# Designing a nanobody against D-ribose pyranase

A protein surface that mixes charged side chains, greasy ones and exposed backbone poses an awkward chemical problem. Covering the greasy parts is favorable, but every polar group buried along with them gives up water and needs a new partner. The site in question, on D-ribose pyranase from Clostridium perfringens, is such a surface, built from helices and loops.

Target sequence: MRKTSLLNSNISSVISKMGHTDMLAIGDCGLPIPKETERIDLALIKGVPGFIETLKAILEELQVEEVLIAKETEKVSPELFTKIKEIIKDTKITFISHEELKKELKDCKAVVRTGEQTPYANIILKSGVVF

Starting nanobody (VHH): QGQLVESGGGLVQPGGSLRLSCADAGDILSGRKVAWYRQAPGKERELVARIFSSGRTNYADFVKGRFTISRDNAKSTLYLQMNSLKPEDTAMYYCARPAPAGGRNSADYWGQGTRVTVSA

Backbone model:
């Protein structure tokens, strides 16, 4: 059995096609996803899967050099934001408004929807140099 | 957590081959993306090759075609097969657990390193 943390084939397929600066978003259960953007819906029930566990799994398959996070995430959901910071450490964070984040989703290769209920639990991951 | 222990370095002539190994007795790399880095004297540490948890690989431009990264999960060991070695490959080589995110030279756990010398 292969010891990987990411088993979802749709996410893996998207990641394998991403180049430098391509974007992948992870969002809570309420994040509106544009019709033109590929939706990868993982939500099963309230809170499942969680946002943090989903983020960790994706980061084991994607090299990320910058993330976009809504200002509202830090203000309204500071405990979640602290957990995000612990995971991404020194990675560049660009803060934008939640409205701007929603507009950016059109340019993402996909949006991964989680069952997370924490408000503003959304992140956009920008792919780094892959060689 | 345990230690990452590199081996397989040494002195080799240009055009030669070496196989580096990284033993992961502490299960530091399980389920994680993992990488080899190198540092030549007076230079910054740089990414050589990366293998993601799925098995997908990346290589630095200077390495393309000459090196192969692999892992054996049953043995908890990471490998770097190095062929067609050049004097500019002379460096200390490290296995590492890259940070979950950050610049490509960022890691949150480093091995001790093994020296590779390619003499003209």
């Amino acid at each position: 059995m292969r010891k990987t943390s990411l088993l979802n084939s749709n996410i893996s397929s998207v990641i394998s096609k991403m180049g430098h600066t391509d974007m992948l978003a992870i969002g809570d259960c309420g994040l509106p996803i544009p019709k033109e953007t590929e939706r990868i819906d993982l939500a099963l029930i309230k809170g499942v899967p969680g946002f943090i566990e989903t983020l960790k799994a994706i980061l084991e398959e994607l090299q990320v050099e910058e993330v976009l996070i809504a200002k509202e995430t830090e203000k309204v959901s500071p405990e979640l934001f602290t957990k995000i910071k612990e995971i991404i450490k020194d990675t560049k964070i660009t803060f934008i408004s939640h409205e701007e984040l929603k507009k950016e989703l059109k340019d993402c290769k996909a949006v991964v929807r989680t069952g997370e209920q924490t408000p503003y639990a959304n992140i956009i991951l920008k792919s780094g140099v892959v060689f | 957590q345990g230690q990452l222990v590199e081996s397989g370095g040494g002195l080799v002539q240009p055009g030669g081959s070496l196989r580096l190994s990284c033993a992961d007795a502490g299960d530091i790399l399980s389920g994680r993306k993992v990488a080899w880095y190198r540092q030549a004297p007076g230079k910054e540490r740089e990414l050589v090759a990366r293998i993601f948890s799925s098995g997908r690989t990346n290589y630095a431009d200077f390495v393309k075609g000459r090196f192969t990264i692999s892992r054996d999960n049953a043995k908890s060991t990471l490998y770097l097969q190095m062929n067609s070695l050049k004097p500019e490959d002379t460096a200390m080589y490290y296995c590492a657990r890259p940070a979950p995110a950050g610049g490509r030279n960022s890691a949150d756990y480093w091995g001790q390193g093994t020296r590779v010398t390619v003499s003209a």

All structures and effects on binding here are a prediction model's plausible guesses, and none has been measured. Residues are numbered sequentially along each chain, not by an antibody scheme, and CDR1, CDR2 and CDR3 are the nanobody's variable loops. Each mutant makes one replacement in the running best. At first that is the starting design, which has no reliable predicted position on the target.

1. G102K puts a long, positive side chain at the binder's Gly102 in CDR3, which has no established contacts. The predicted effect on binding, judged against the running best, is a reduction. The mutant cannot be placed reliably either, so contacts offer no explanation, and glycine stays.

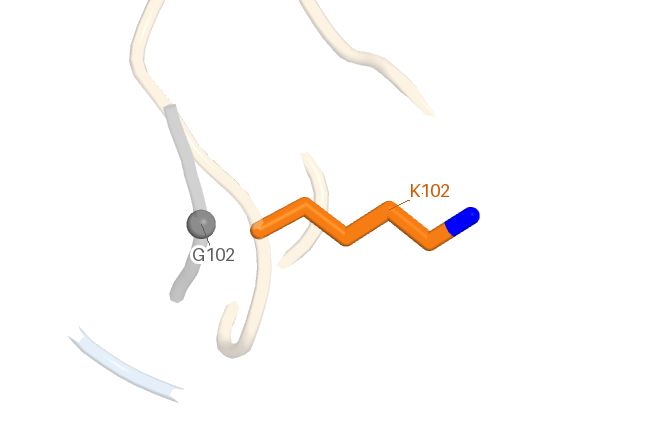
G102K, with the old binder laid onto the new pose: the old side chain is gray, the new one orange, and target residues blue in these close-ups, though none is near enough to draw here. The close-ups each come from a single predicted structure, whose polar contacts are dashed; the text goes by what most predictions agree on, which may be fewer bonds.

2. P100D exchanges the rigid Pro100 of CDR3, whose partners are unknown, for a small acid. Following P100D, the binder is expected to bind about as strongly as before. Its placement remains uncertain, which suggests that removing the proline ring is not enough. The replacement is set aside.

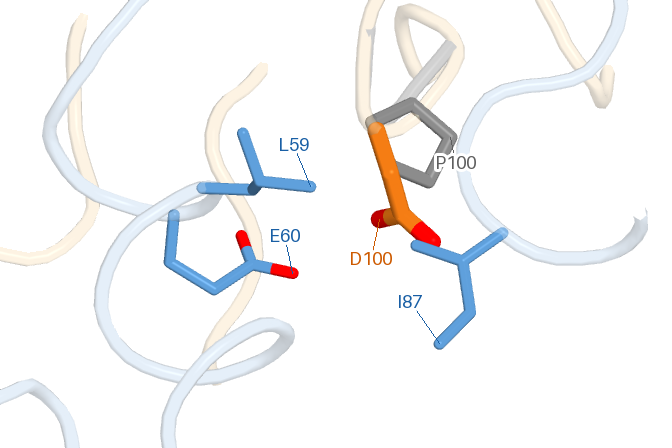
P100D, with target residues Leu59, Glu60 and Ile87.

3. N58F turns the polar Asn58 of CDR2, also without defined contacts, into an aromatic residue. In the model, this appears to compromise binding. No trustworthy interface emerges to show why, and asparagine is retained.

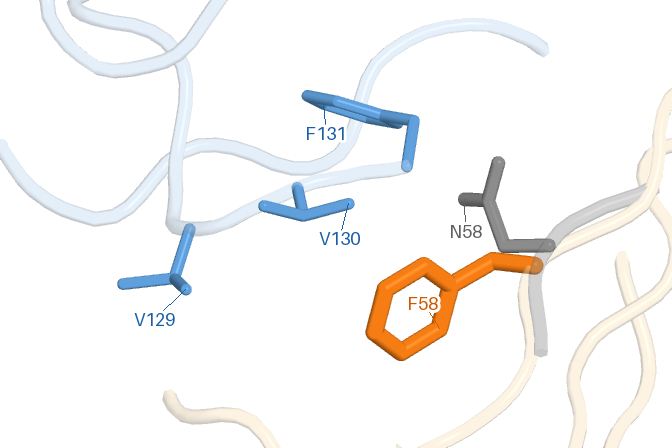
N58F, with target residues Val129, Val130 and Phe131.

4. A101S adds a hydroxyl to Ala101 in CDR3, whose surroundings on the target are unresolved. The mutant shows reduced predicted binding. A hydroxyl is costly to bury without a partner, but with no dependable structure that is only a guess. Alanine stays.

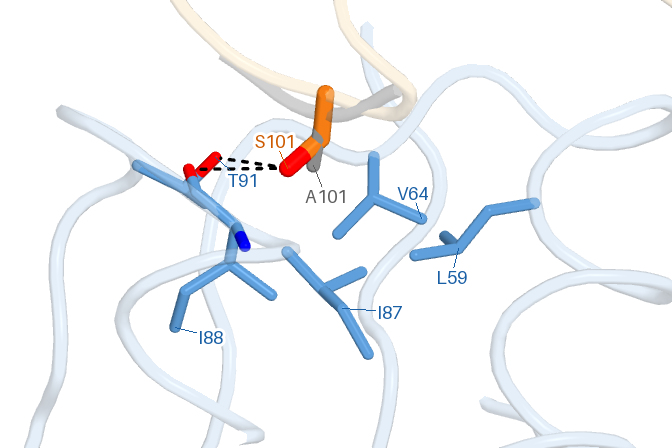
A101S, with target residues including Leu59, Ile87 and Ile88.

5. R50L trades the charged Arg50 of CDR2, which has no assignable partner, for a hydrophobic leucine. The computed effect on binding is probably a reduction. The mutant also lacks a convincing placement, leaving the cause open, and the starting design remains the running best.

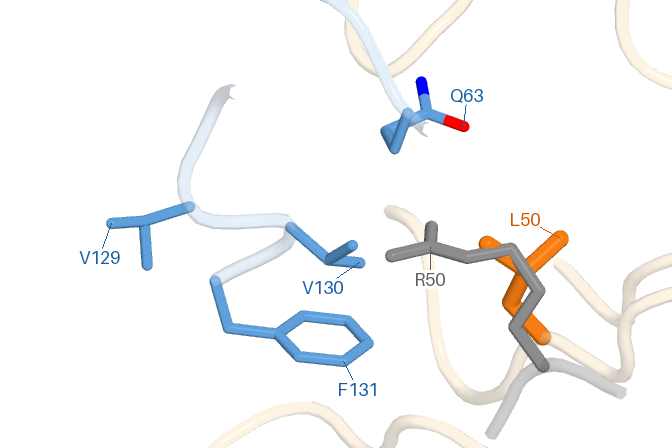
R50L, with target residues Gln63, Val129, Val130 and Phe131.

6. A101Y returns to the binder's Ala101, still without known contacts, and installs a large ring. Following A101Y, the binder is predicted to bind more weakly. Bulk may be unwelcome here, though the complex is too uncertain to tell. The replacement is dropped.

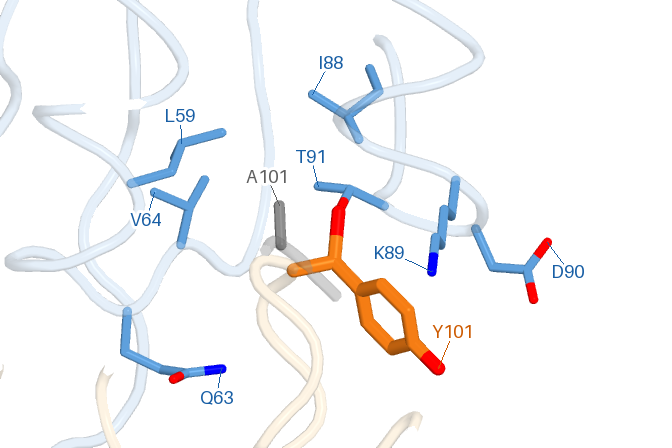
A101Y, with target residues including Leu59, Val64, Ile88 and Thr91.

7. P100Y puts tyrosine at the binder's Pro100, likewise without known contacts. In the model, this appears to boost binding. The nanobody now takes a credible position, with Tyr100 lying against the target's helical residues Lys56, Leu59, Glu60 and Ile87. The ring probably covers the two hydrophobic side chains and the carbon stems of the charged ones, a job that aspartate is poorly equipped for. P100Y is carried forward.

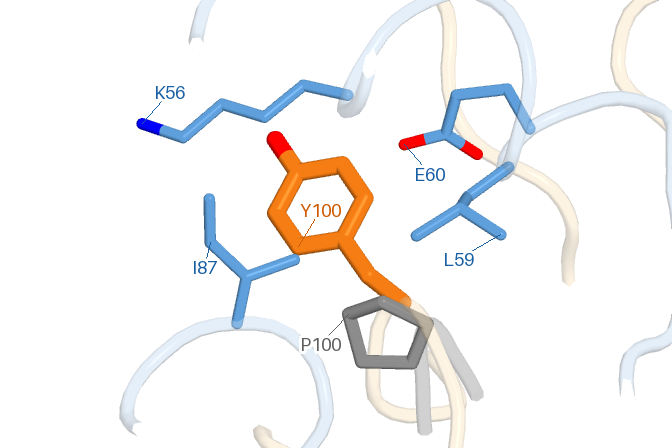
P100Y, with target residues Lys56, Leu59, Glu60 and Ile87.

8. S54Q lengthens Ser54 in CDR2, which hydrogen-bonds to the target's Glu61 through both backbone and side chain. The mutant shows improved predicted binding. Gln54 keeps the backbone bond, rests against the target's Thr4 and Glu61, and hydrogen-bonds to its Ser12 and the backbone of its Leu6. The likely advantage is an amide that can both donate and accept bonds beyond serine's reach. Although the binder's Arg50 stops packing against target Gln63, P100Y+S54Q becomes the running best.

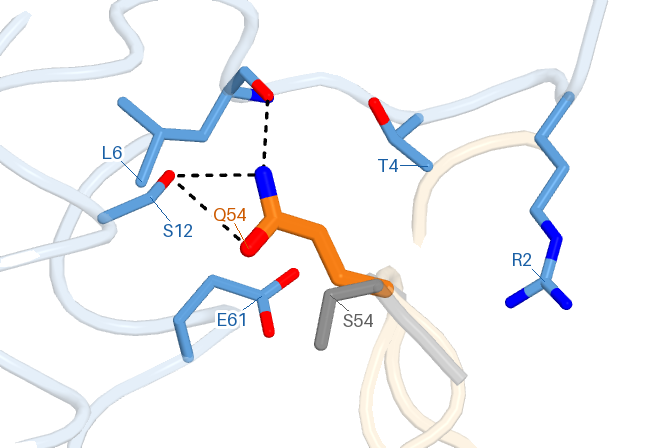
S54Q, with target residues Arg2, Thr4, Leu6, Ser12 and Glu61.

9. Y100L substitutes leucine for the binder's Tyr100, which covers target Lys56, Leu59, Glu60 and Ile87. The predicted effect, judged against the running best, is roughly neutral. Leu100 touches the same four residues, while contacts elsewhere are both gained and lost. This suggests that the patch needs hydrophobic bulk more than an aromatic ring or a hydroxyl. With no clear gain, tyrosine stays.

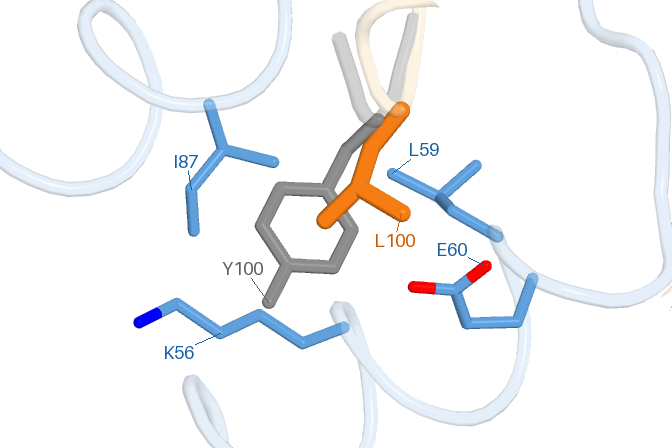
Y100L, with target residues Lys56, Leu59, Glu60 and Ile87.

10. A99K adds a positive charge at Ala99 in CDR3, which touches the target's Lys89. Following A99K, modelled binding is about as strong as before. Lys99 forms a salt bridge with target Asp90, and the binder's Asp27 forms another with target Arg2. However, backbone hydrogen bonds from binder Gly31 to target Ser5 and from binder Gly103 to Asp90 disappear. Gains and losses may cancel, especially as salt bridges in water often yield little. Alanine is kept.

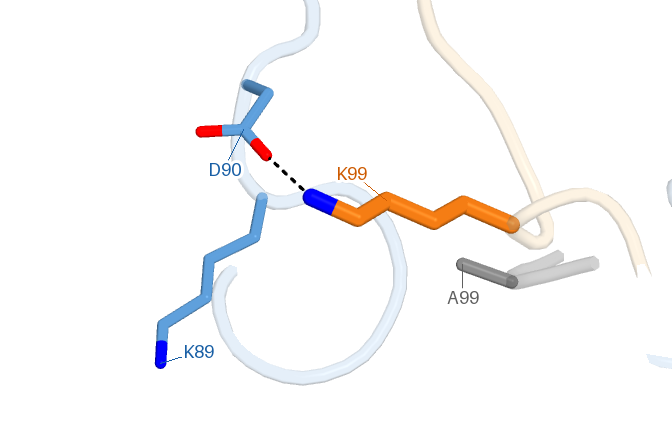
A99K, with target residues Lys89 and Asp90.

11. Q54T shortens the binder's Gln54, which reaches target Thr4, Leu6, Ser12 and Glu61. By the prediction, this appears to weaken binding. Thr54 bonds to and rests against Glu61 but loses the other three partners, and new contacts between CDR1 and target Arg2 apparently do not compensate. Serine and threonine both trail glutamine, pointing to the value of its reach. Gln54 remains.

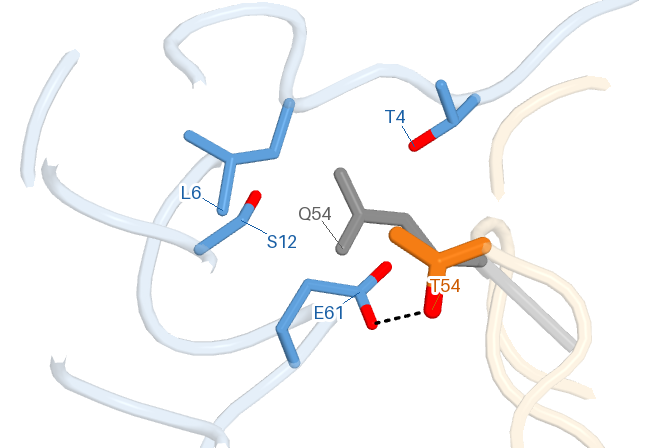
Q54T, with target residues Thr4, Leu6, Ser12 and Glu61.

12. R104N puts a short, neutral amide in place of Arg104 in CDR3, which leans on the target's Phe131. The mutant shows slightly reduced predicted binding. Asn104 still touches Phe131, but the binder's Asn58 no longer does, and its Gly31 and Gly103 lose their backbone bonds. Those indirect losses may just outweigh new contacts made by CDR1. Arginine stays.

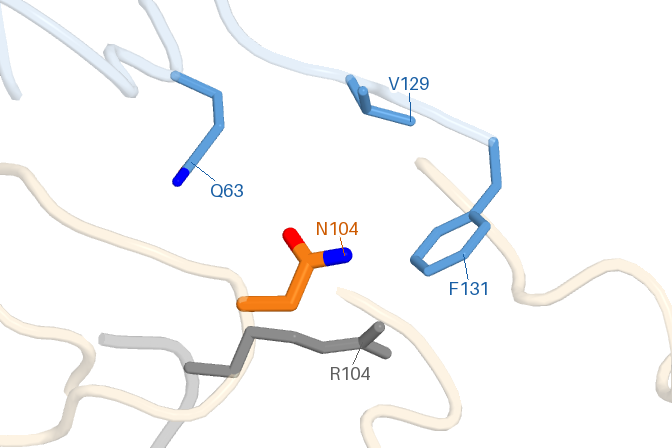
R104N, with target residues Gln63, Val129 and Phe131.

13. A101R introduces a long, charged side chain at the binder's Ala101, which sits against target Ile88. The computed effect on binding is a large reduction. The nanobody no longer has a reliable position at all. Since serine and tyrosine also fare worse than alanine in the starting design, this spot seems to need something both small and nonpolar. Ala101 is retained.

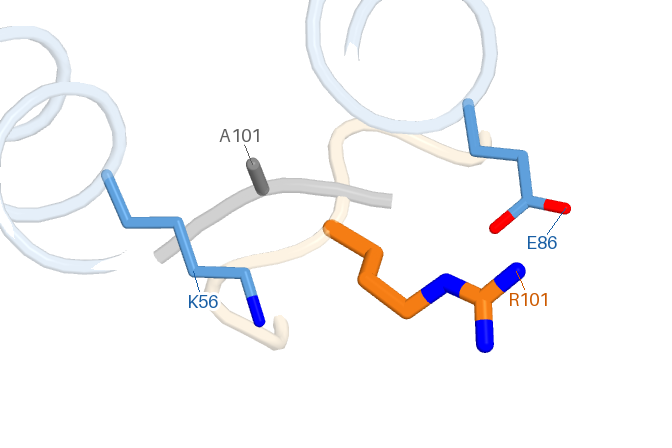
A101R, with the old binder laid onto the new pose and target residues Lys56 and Glu86 drawn.

14. K33R preserves the charge of Lys33 in CDR1, whose side chain hydrogen-bonds to the backbone of target Leu59 and whose own backbone bonds to target Glu60. Following K33R, the binder is predicted to bind far more weakly. Arg33 keeps the Glu60 bond but exchanges Leu59 for target Gln63, and the binder's Asn58 loses touch with target Val130. The broad guanidinium group may not fit where lysine's compact amine does, although these shifts hardly explain so large a drop. Lysine stays.

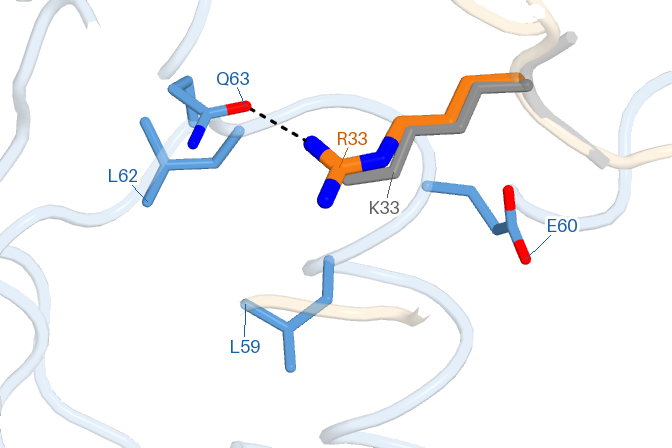
K33R, with target residues Leu59, Glu60, Leu62 and Gln63.

15. R50L is now made in P100Y+S54Q, where the binder's Arg50 hydrogen-bonds to target Gln63 and touches target Phe131. The mutant shows improved predicted binding. Leu50 gives up both contacts and settles against target Val130, which the binder's Phe52 now touches too. A hydrophobic cluster plausibly suits this end of the target chain better than a charge does. The same replacement is probably harmful in mutant 5, so its benefit may depend on the rest of the interface being in place. This time it is kept.

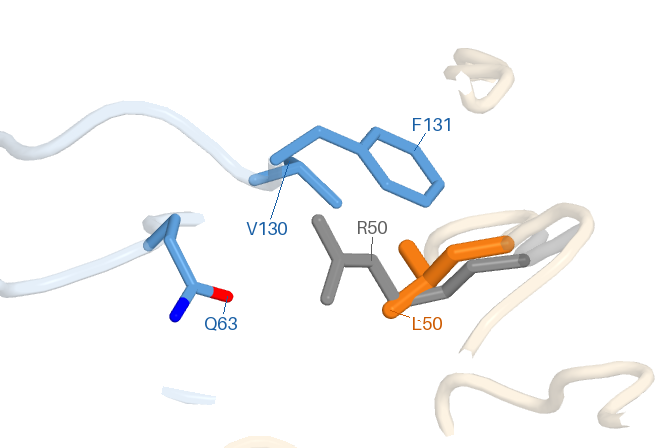
R50L, with target residues Gln63, Val130 and Phe131.

The best design overall is P100Y+S54Q+R50L. Its predicted binding is far better than that of the start, with moderate confidence in the modelled interface.

Final sequence: QGQLVESGGGLVQPGGSLRLSCADAGDILSGRKVAWYRQAPGKERELVALIFSQGRTNYADFVKGRFTISRDNAKSTLYLQMNSLKPEDTAMYYCARPAYAGGRNSADYWGQGTRVTVSA

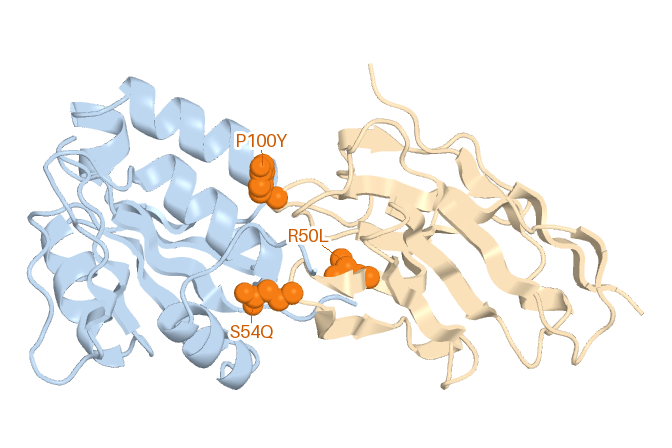
The final complex, with the target pale blue, the binder pale orange and the side chains from P100Y+S54Q+R50L as orange spheres.

## What this target wants from a binder

The predictions favor a sizable hydrophobic side chain, tyrosine or leucine, at binder position 100, facing the target's Leu59 and Ile87. They favor a long, polar glutamine at 54 to reach target Leu6 and Ser12. With those in place, they favor leucine at 50, joining the binder's Phe52 and Asn58 around target Val130.

Between these patches, the binder's Arg32, Lys33, Ser53 and Arg56 form a modelled polar network with target Leu59, Glu60 and Glu61, much of it through backbone atoms. Of these, only position 33 is tested, and lysine is strongly preferred to arginine.

The predictions argue against enlarging the binder's Ala101 or making it polar, shortening Gln54 and, in the starting design at least, putting lysine at Gly102. An added salt bridge at position 99 brings no clear predicted gain. The favored binder covers the hydrophobic patches while keeping its backbone hydrogen bonds intact.